User: The target is the KEOPS complex Pcc1-like subunit from Euryarchaeota.

Target sequence: MIKMDRKIKLKIYTPNKDIVYKALKMEIDSAPYKKTSTIFENNEDFLYLQISSKDLSALRGTFNSYMNWLKVIMENLDE

Starting nanobody, numbered sequentially: QVQLQESGGGLVQAGGSLKLSCTASGLTSSRYITGWFRQIARKKREFVASIVSRDGSTNYLDSVKGRFIISRDDAKNTLYLQMNSLKPEDTAVYYCAALAFIRDDGGRQPKFYWGQGTQVTVSS

Here is the predicted structure of the unmutated complex.
């Protein structure tokens, strides 16, 4: 059985796109997630977030962390 | 504990200028973003400007771009908002804010800190 990376891909639409990007990017770039890799891009119309891992538990943990961070940031930006 | 205190608000005629200050204490993280929000009467609080601690990059609300300038003096732990060419629609309570990631029981978490606000009134 060949183990492949599992991926979660998100498009995030927010009226505060540039601020949300800078806030999350600052922490994503410094996060010490050894079992996951993250692509995070500020596109013209949305933020693109991709999380990849061969470890499902690590994939879920990283996803949950990012969603919690996103929730707190968006709530404080009155979204 | 993090505390933010604004100053520099007041009454000014249209076309005039004001400089807001925000002194931060207790902010020990090297990874933070500081900025200004405003609340116009009977409206939701809106973003005005921000500056990232590490690289100094800035963002502005489109309607204030070119008129407002955010800056920091790191030696004084002070955030500034220079407001030029003020218009009556800029009348609002201006709030200083900081976003920092703080470690707690659930790992690193974003925390927002808010000042008490300073009134800016622009008369026609």

All structures and binding effects here are computed, not measured.

The first step changes R to I at position 31, Y to F at 32 and I to E at 33. R31 salt-bridges target E27 and rests on M26 and S30, Y32 grazes M26, and I33 lies against K22, A23 and M26. What happens?

Reply: This is predicted to impair binding, and no reliable pose emerges. Losing a salt bridge and putting charge against a largely nonpolar patch could both contribute.

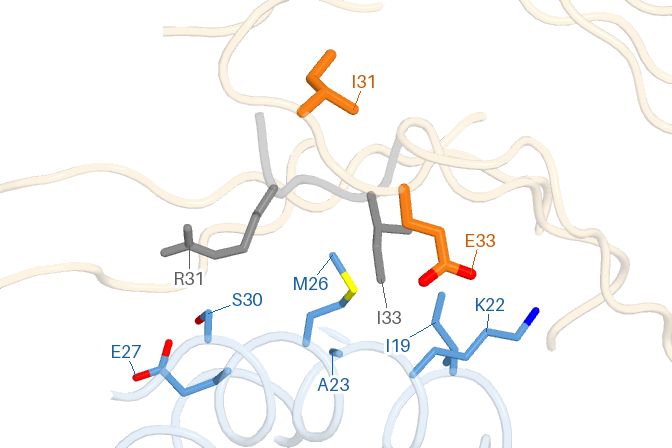
Positions 31 (R to I) and 33 (I to E) near target K22, M26 and E27, with old side chains gray, new ones orange and target residues blue. Dashes in these pictures mark polar contacts in a single prediction; a bond that most other predictions lack is treated as absent in the text.

User: What about R to L at position 31 with P to R at 110, where the CDR3 proline sits against target W69 and V72?

Reply: The pair is predicted to impair binding. The pose is uncertain, and the two effects cannot be separated.

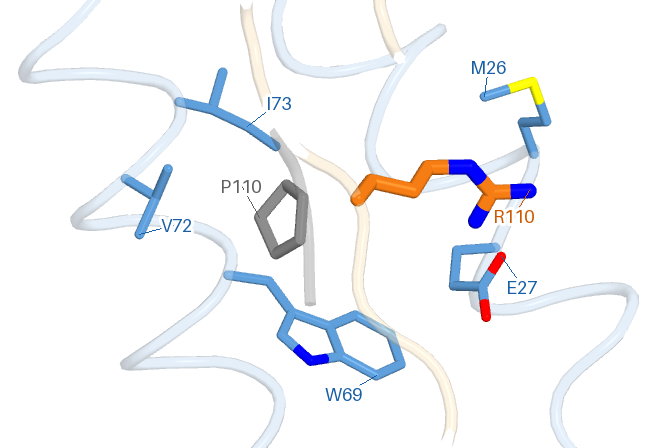
P to R at position 110, overlaid on the earlier pose, near target W69 and V72.

User: And R to L at position 108? R108 salt-bridges target E27 and has a backbone hydrogen bond with W69.

Reply: Binding is predicted to be impaired, with no dependable pose. This design probably needs CDR3's only salt bridge to E27.

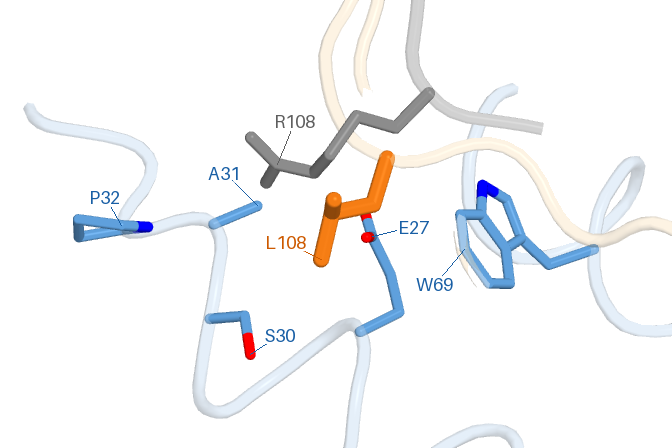
R to L at position 108 near target E27 and W69.

User: S50 in CDR2 has no steady target contact. What does S to L at position 50 do?

Reply: It is predicted to improve binding and enters the working design. L50 reaches target I19, likely adding hydrophobic contact that outweighs the lost hydrogen bond from binder T58 to target K22.

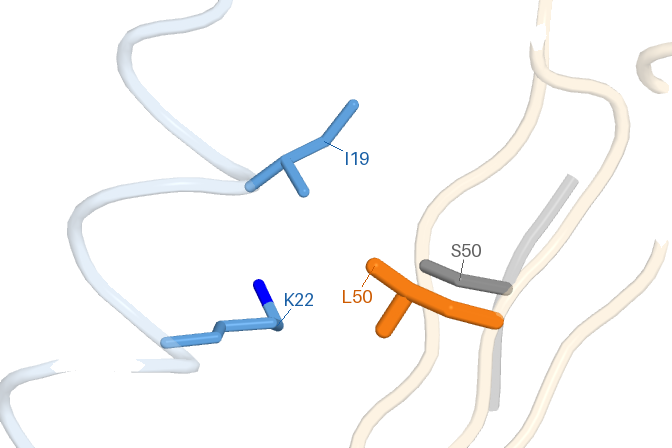
S to L at position 50 near target I19 and K22.

User: What about P to R at position 110 alone, replacing the proline against target W69 and V72?

Reply: That is predicted to impair binding greatly, leaving the pose unresolved. Perhaps the loop, with its present neighbors, cannot accommodate arginine.

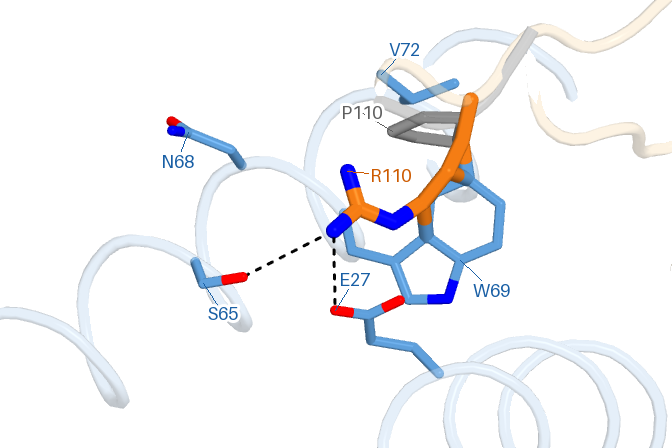
P to R at position 110 near target W69 and V72.

User: Next are R to H at position 31 and I to G at 33, where the old residues touch target M26, E27 and S30, and K22, A23 and M26, respectively.

Reply: These are predicted to impair binding. No trustworthy pose results, but glycine plausibly leaves a gap, and histidine is a poor substitute in a salt bridge.

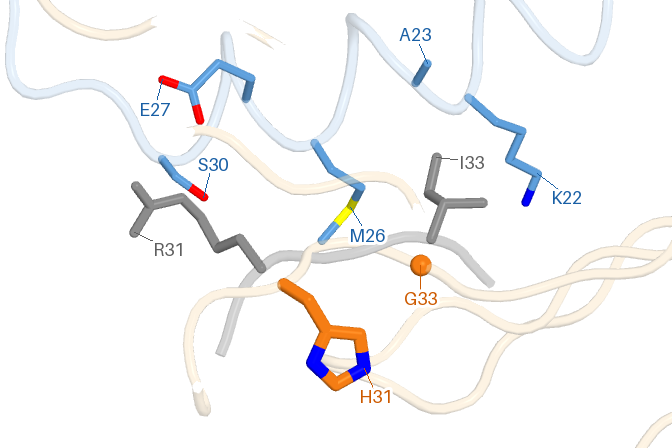
R to H at position 31 and I to G at 33 near target K22, M26 and E27.

User: How about V to M at position 52 and N to R at 59? V52 leans on target K22, and N59 brushes D18, I19 and K22.

Reply: The pair is predicted to impair binding severely. Without a settled pose, crowding or repulsion near K22 is only a guess.

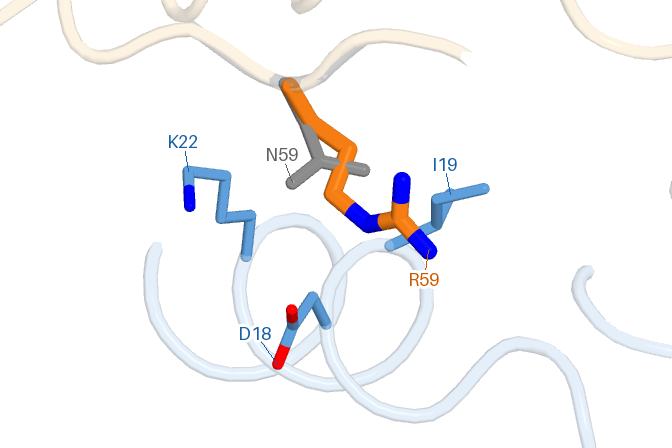
N to R at position 59, overlaid on the earlier pose, near target D18, I19 and K22.

User: Consider F to L at position 101, R to F at 103 and P to R at 110. F101 covers target M26, E27 and W69, R103 has no steady contact, and P110 meets W69 and V72.

Reply: Together they are predicted to improve binding greatly, and all join the working design. L101 keeps the same partners, F103 grazes target S30, and R110 salt-bridges E27 while lying along N68 and W69. Binder N59 gains a hydrogen bond to target K22, while R31 loses its salt bridge and R108 its backbone bond.

Since R110 alone fares badly, its setting matters. The smaller L101 may give it room, though no variant isolates that.

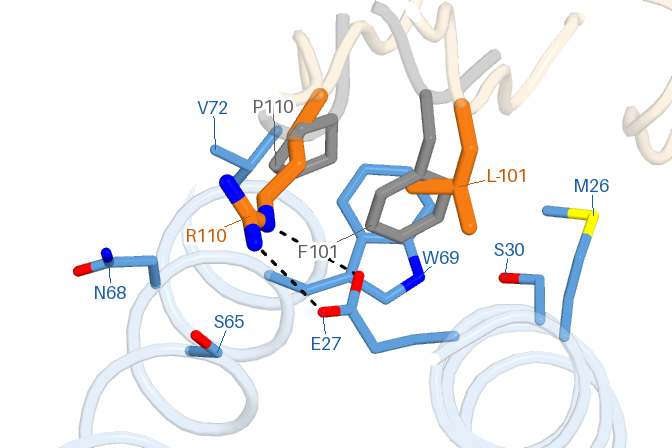
F to L at position 101 and P to R at 110 near target M26, E27 and W69.

User: What about L to V at position 50, N to K at 59 and L to H at 99? L50 touches target I19, N59 meets D18 and K22, and L99 contacts I19 and W69.

Reply: Binding is predicted to be badly impaired, with the pose in doubt. Hydrophobic cover of I19 probably shrinks, and lysine may repel K22.

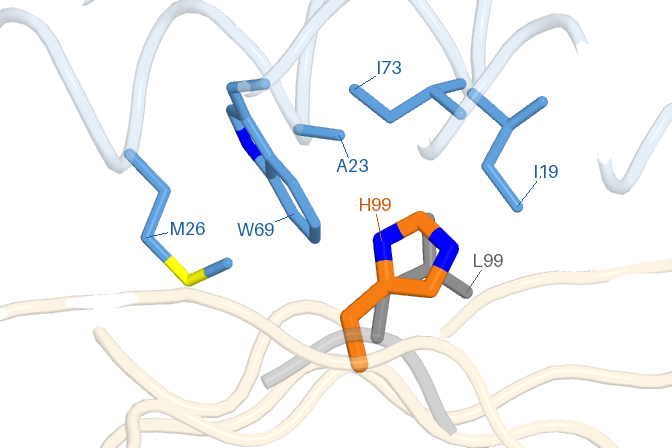
L to H at position 99, overlaid on the earlier pose, near target I19 and W69.

User: And R to I at position 108 with K to Y at 111? R108 salt-bridges target E27 and hydrogen-bonds to S30, while K111 skims W69.

Reply: The pair is predicted to improve binding, so the working design takes both. I108 rests on E27, and Y111 still only skims W69. Binder R31 gains a hydrogen bond to target S30, F103 reaches target A31, and R110 bonds to the S65 backbone. With R110 pairing with E27, arginine at 108 has probably become dispensable.

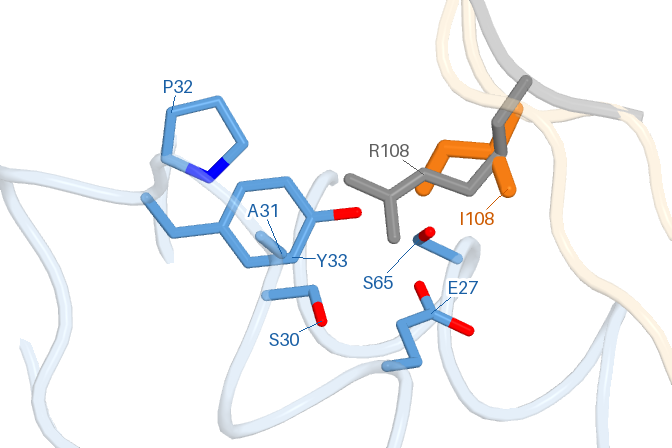
R to I at position 108 near target E27 and S30.

User: Next come R to Q at position 54 and F to Y at 103. R54 brushes target S30, and F103 lies on S30 and A31.

Reply: Predicted binding is essentially unchanged, and neither is kept. Q54 has no steady contact. Y103 retains the packing and hydrogen-bonds to S30 as binder R31 loses its own bond there, possibly an even trade.

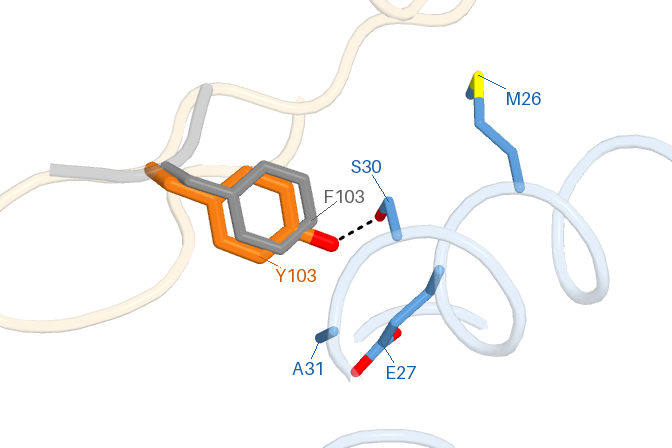
F to Y at position 103 near target S30 and A31.

User: What about N to T at position 59, I to V at 108 and R to N at 110? N59 touches target D18, I108 touches E27, and R110 engages E27, S65, N68 and W69.

Reply: These are predicted to impair binding sharply, and no clear pose emerges. Asparagine lacks arginine's charge and reach, a plausible but unisolated cause.

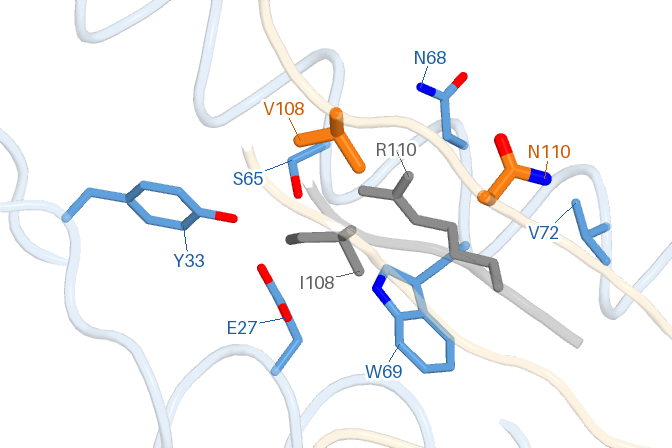
R to N at position 110 and I to V at 108 near target E27, S65 and W69.

User: And N to T at position 59, L to D at 99 and L to M at 101? N59 touches target D18, L99 meets I19 and W69, and L101 covers M26, E27 and W69.

Reply: Binding is predicted to be heavily impaired. The pose is unreliable, but burying aspartate among hydrophobic residues would likely be costly.

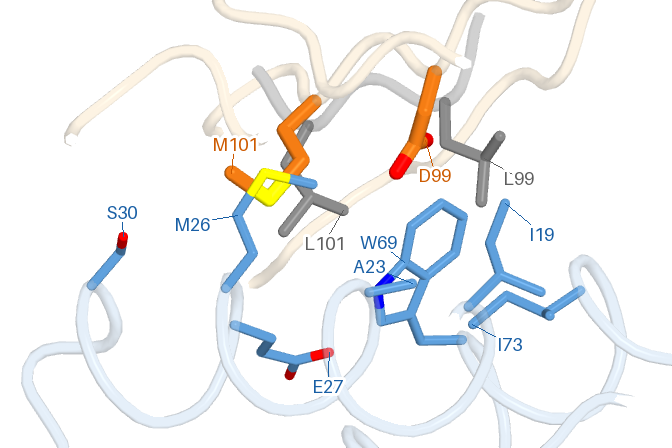
L to D at position 99 and L to M at 101, overlaid on the earlier pose, near target I19, M26 and W69.

User: How about R to I at position 54 and A to V at 100? They only graze target S30 and W69, respectively.

Reply: The replacements are predicted to improve binding, and both enter the working design. I54 has no steady contact and V100 still just grazes W69, so the contacts do not explain the gain.

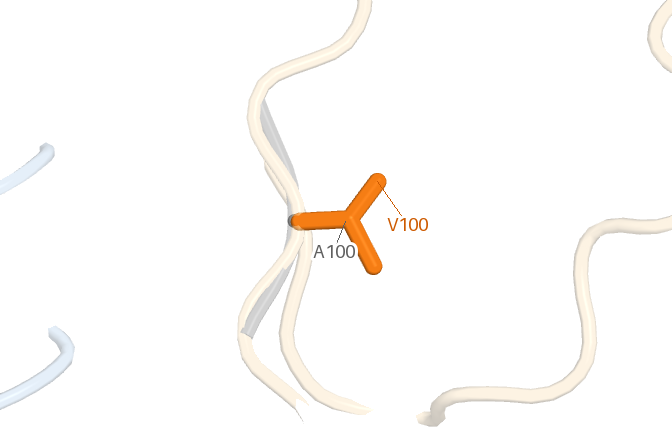
A to V at position 100, with no target residue close enough to draw.

User: What about L to K at position 101 and R to E at 110? L101 covers target M26, E27 and W69, and R110 engages E27, S65, N68 and W69.

Reply: This is predicted to impair binding greatly. The pose shifts: K101 takes over the E27 salt bridge but leaves M26, and E110 keeps only W69. Moving the charge apparently cannot make up for the lost packing and S65 hydrogen bonds.

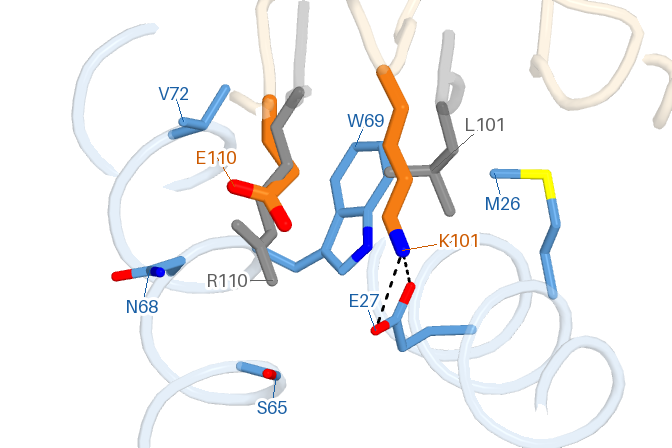
L to K at position 101 and R to E at 110 near target E27, S65 and W69.

User: And Y to V at position 32 with R to Y at 110? Y32 brushes target M26, and R110 has that same network around E27.

Reply: The pair is predicted to impair binding severely, with no credible pose. Tyrosine cannot form the salt bridge, though V32 may also contribute.

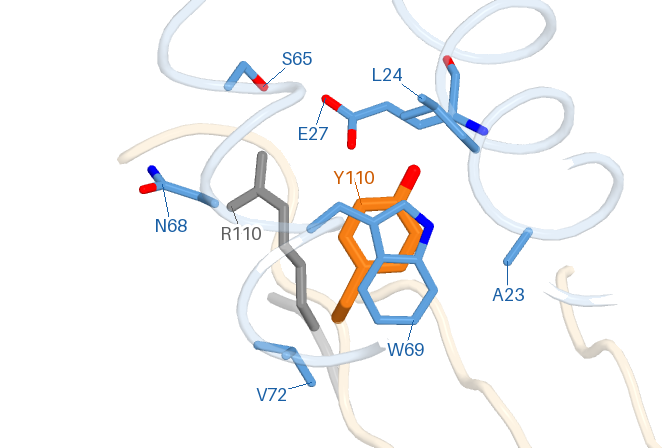
R to Y at position 110, overlaid on the earlier pose, near target E27, S65 and W69.

User: Consider R to K at position 31, V to D at 52 and I to H at 108. R31 contacts target M26 and S30, V52 contacts K22, and I108 contacts E27.

Reply: Binding is predicted to be strongly impaired. D52 salt-bridges target K22, but binder N59 loses its hydrogen bond there. K31 touches M26 and S30 without the hydrogen bond, and H108 only skims E27 and its surroundings. One new charge pair seemingly cannot offset these losses.

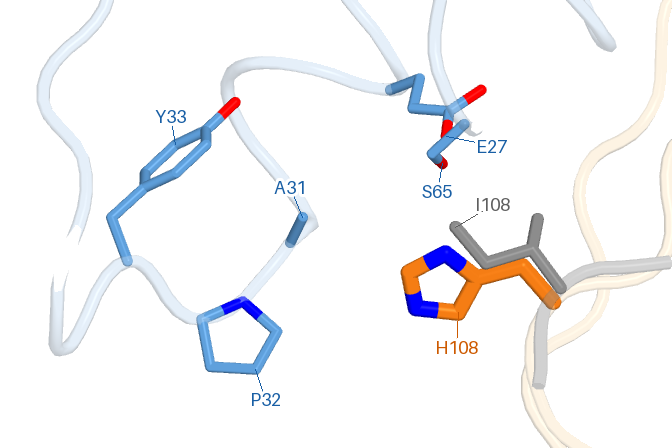
I to H at position 108 near target E27, A31, P32 and S65.

User: What does L to Y at position 99 do? L99 sits against target I19 and W69.

Reply: It is predicted to impair binding greatly. Y99 instead contacts target A23, M26, I73 and E27, hydrogen-bonding to the last. Binder L101 loses W69, R31 loses M26, and F103 loses A31. The larger ring probably disrupts its neighbors' fit.

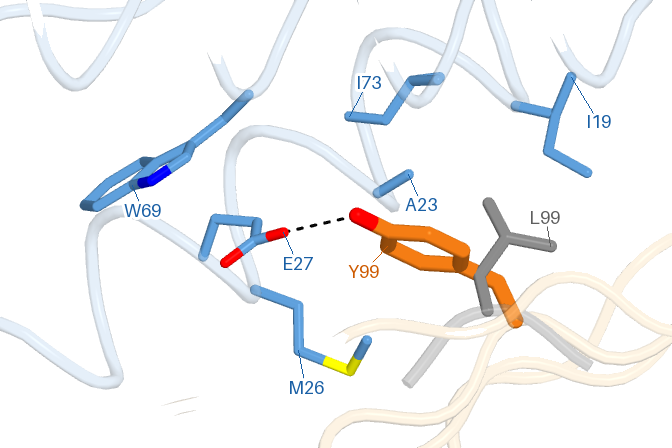
L to Y at position 99 near target I19, A23, E27 and W69.

User: And L to F at position 50 with I to M at 108? L50 touches target I19 and K22, and I108 touches E27.

Reply: These are predicted to impair binding. M108 keeps E27 and F50 adds target D18, but binder S57 and N59 lose their hydrogen bonds to K22, perhaps because the ring crowds that lysine.

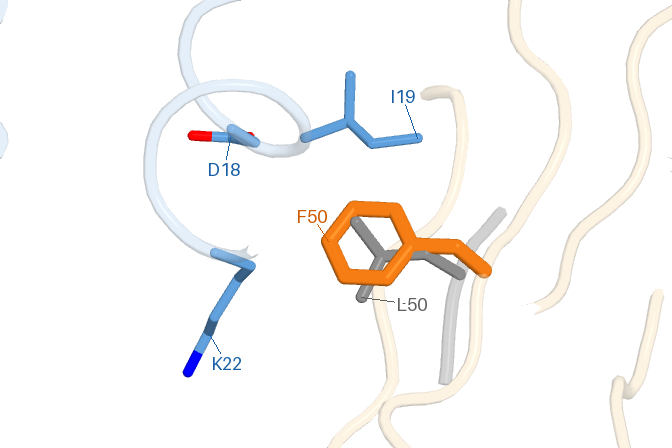
L to F at position 50 near target D18, I19 and K22.

User: Which design is best overall, and what does this target want?

Reply: The best is the working design carrying L50, I54, V100, L101, F103, I108, R110 and Y111. It is predicted to bind far better than the start, with a confidently modelled interface.

Final sequence: QVQLQESGGGLVQAGGSLKLSCTASGLTSSRYITGWFRQIARKKREFVALIVSIDGSTNYLDSVKGRFIISRDDAKNTLYLQMNSLKPEDTAVYYCAALVLIFDDGGIQRYFYWGQGTQVTVSS

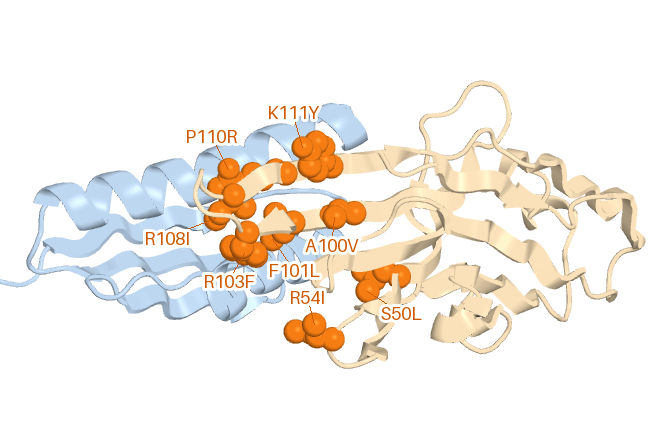
The final complex, with the target pale blue, the binder pale orange and changed side chains as orange spheres.

The predictions favor moderately sized hydrophobic side chains against the target's helices: leucines at binder positions 50, 99 and 101 covering target I19, M26 and W69, supported by I33 and V52 near K22. Binder F37, F112 and W114 meet target I73, N76 and L77, although no step varies them.

They also favor arginine at 110 reaching target E27 and S65, in the company of L101 and an aromatic residue at 103. Isoleucine suits 108 in that setting. Hydrogen bonds from binder R31 to target S30, and from S57 and N59 to K22, complete the interface.

The predictions argue against tyrosine at 99 and, from combined replacements only, against charge at 33, 52, 99 or 101, a ring at 50, a positive residue at 59, or giving up R110. A new salt bridge or hydrogen bond appears to be a poor bargain when it disturbs the surrounding fit.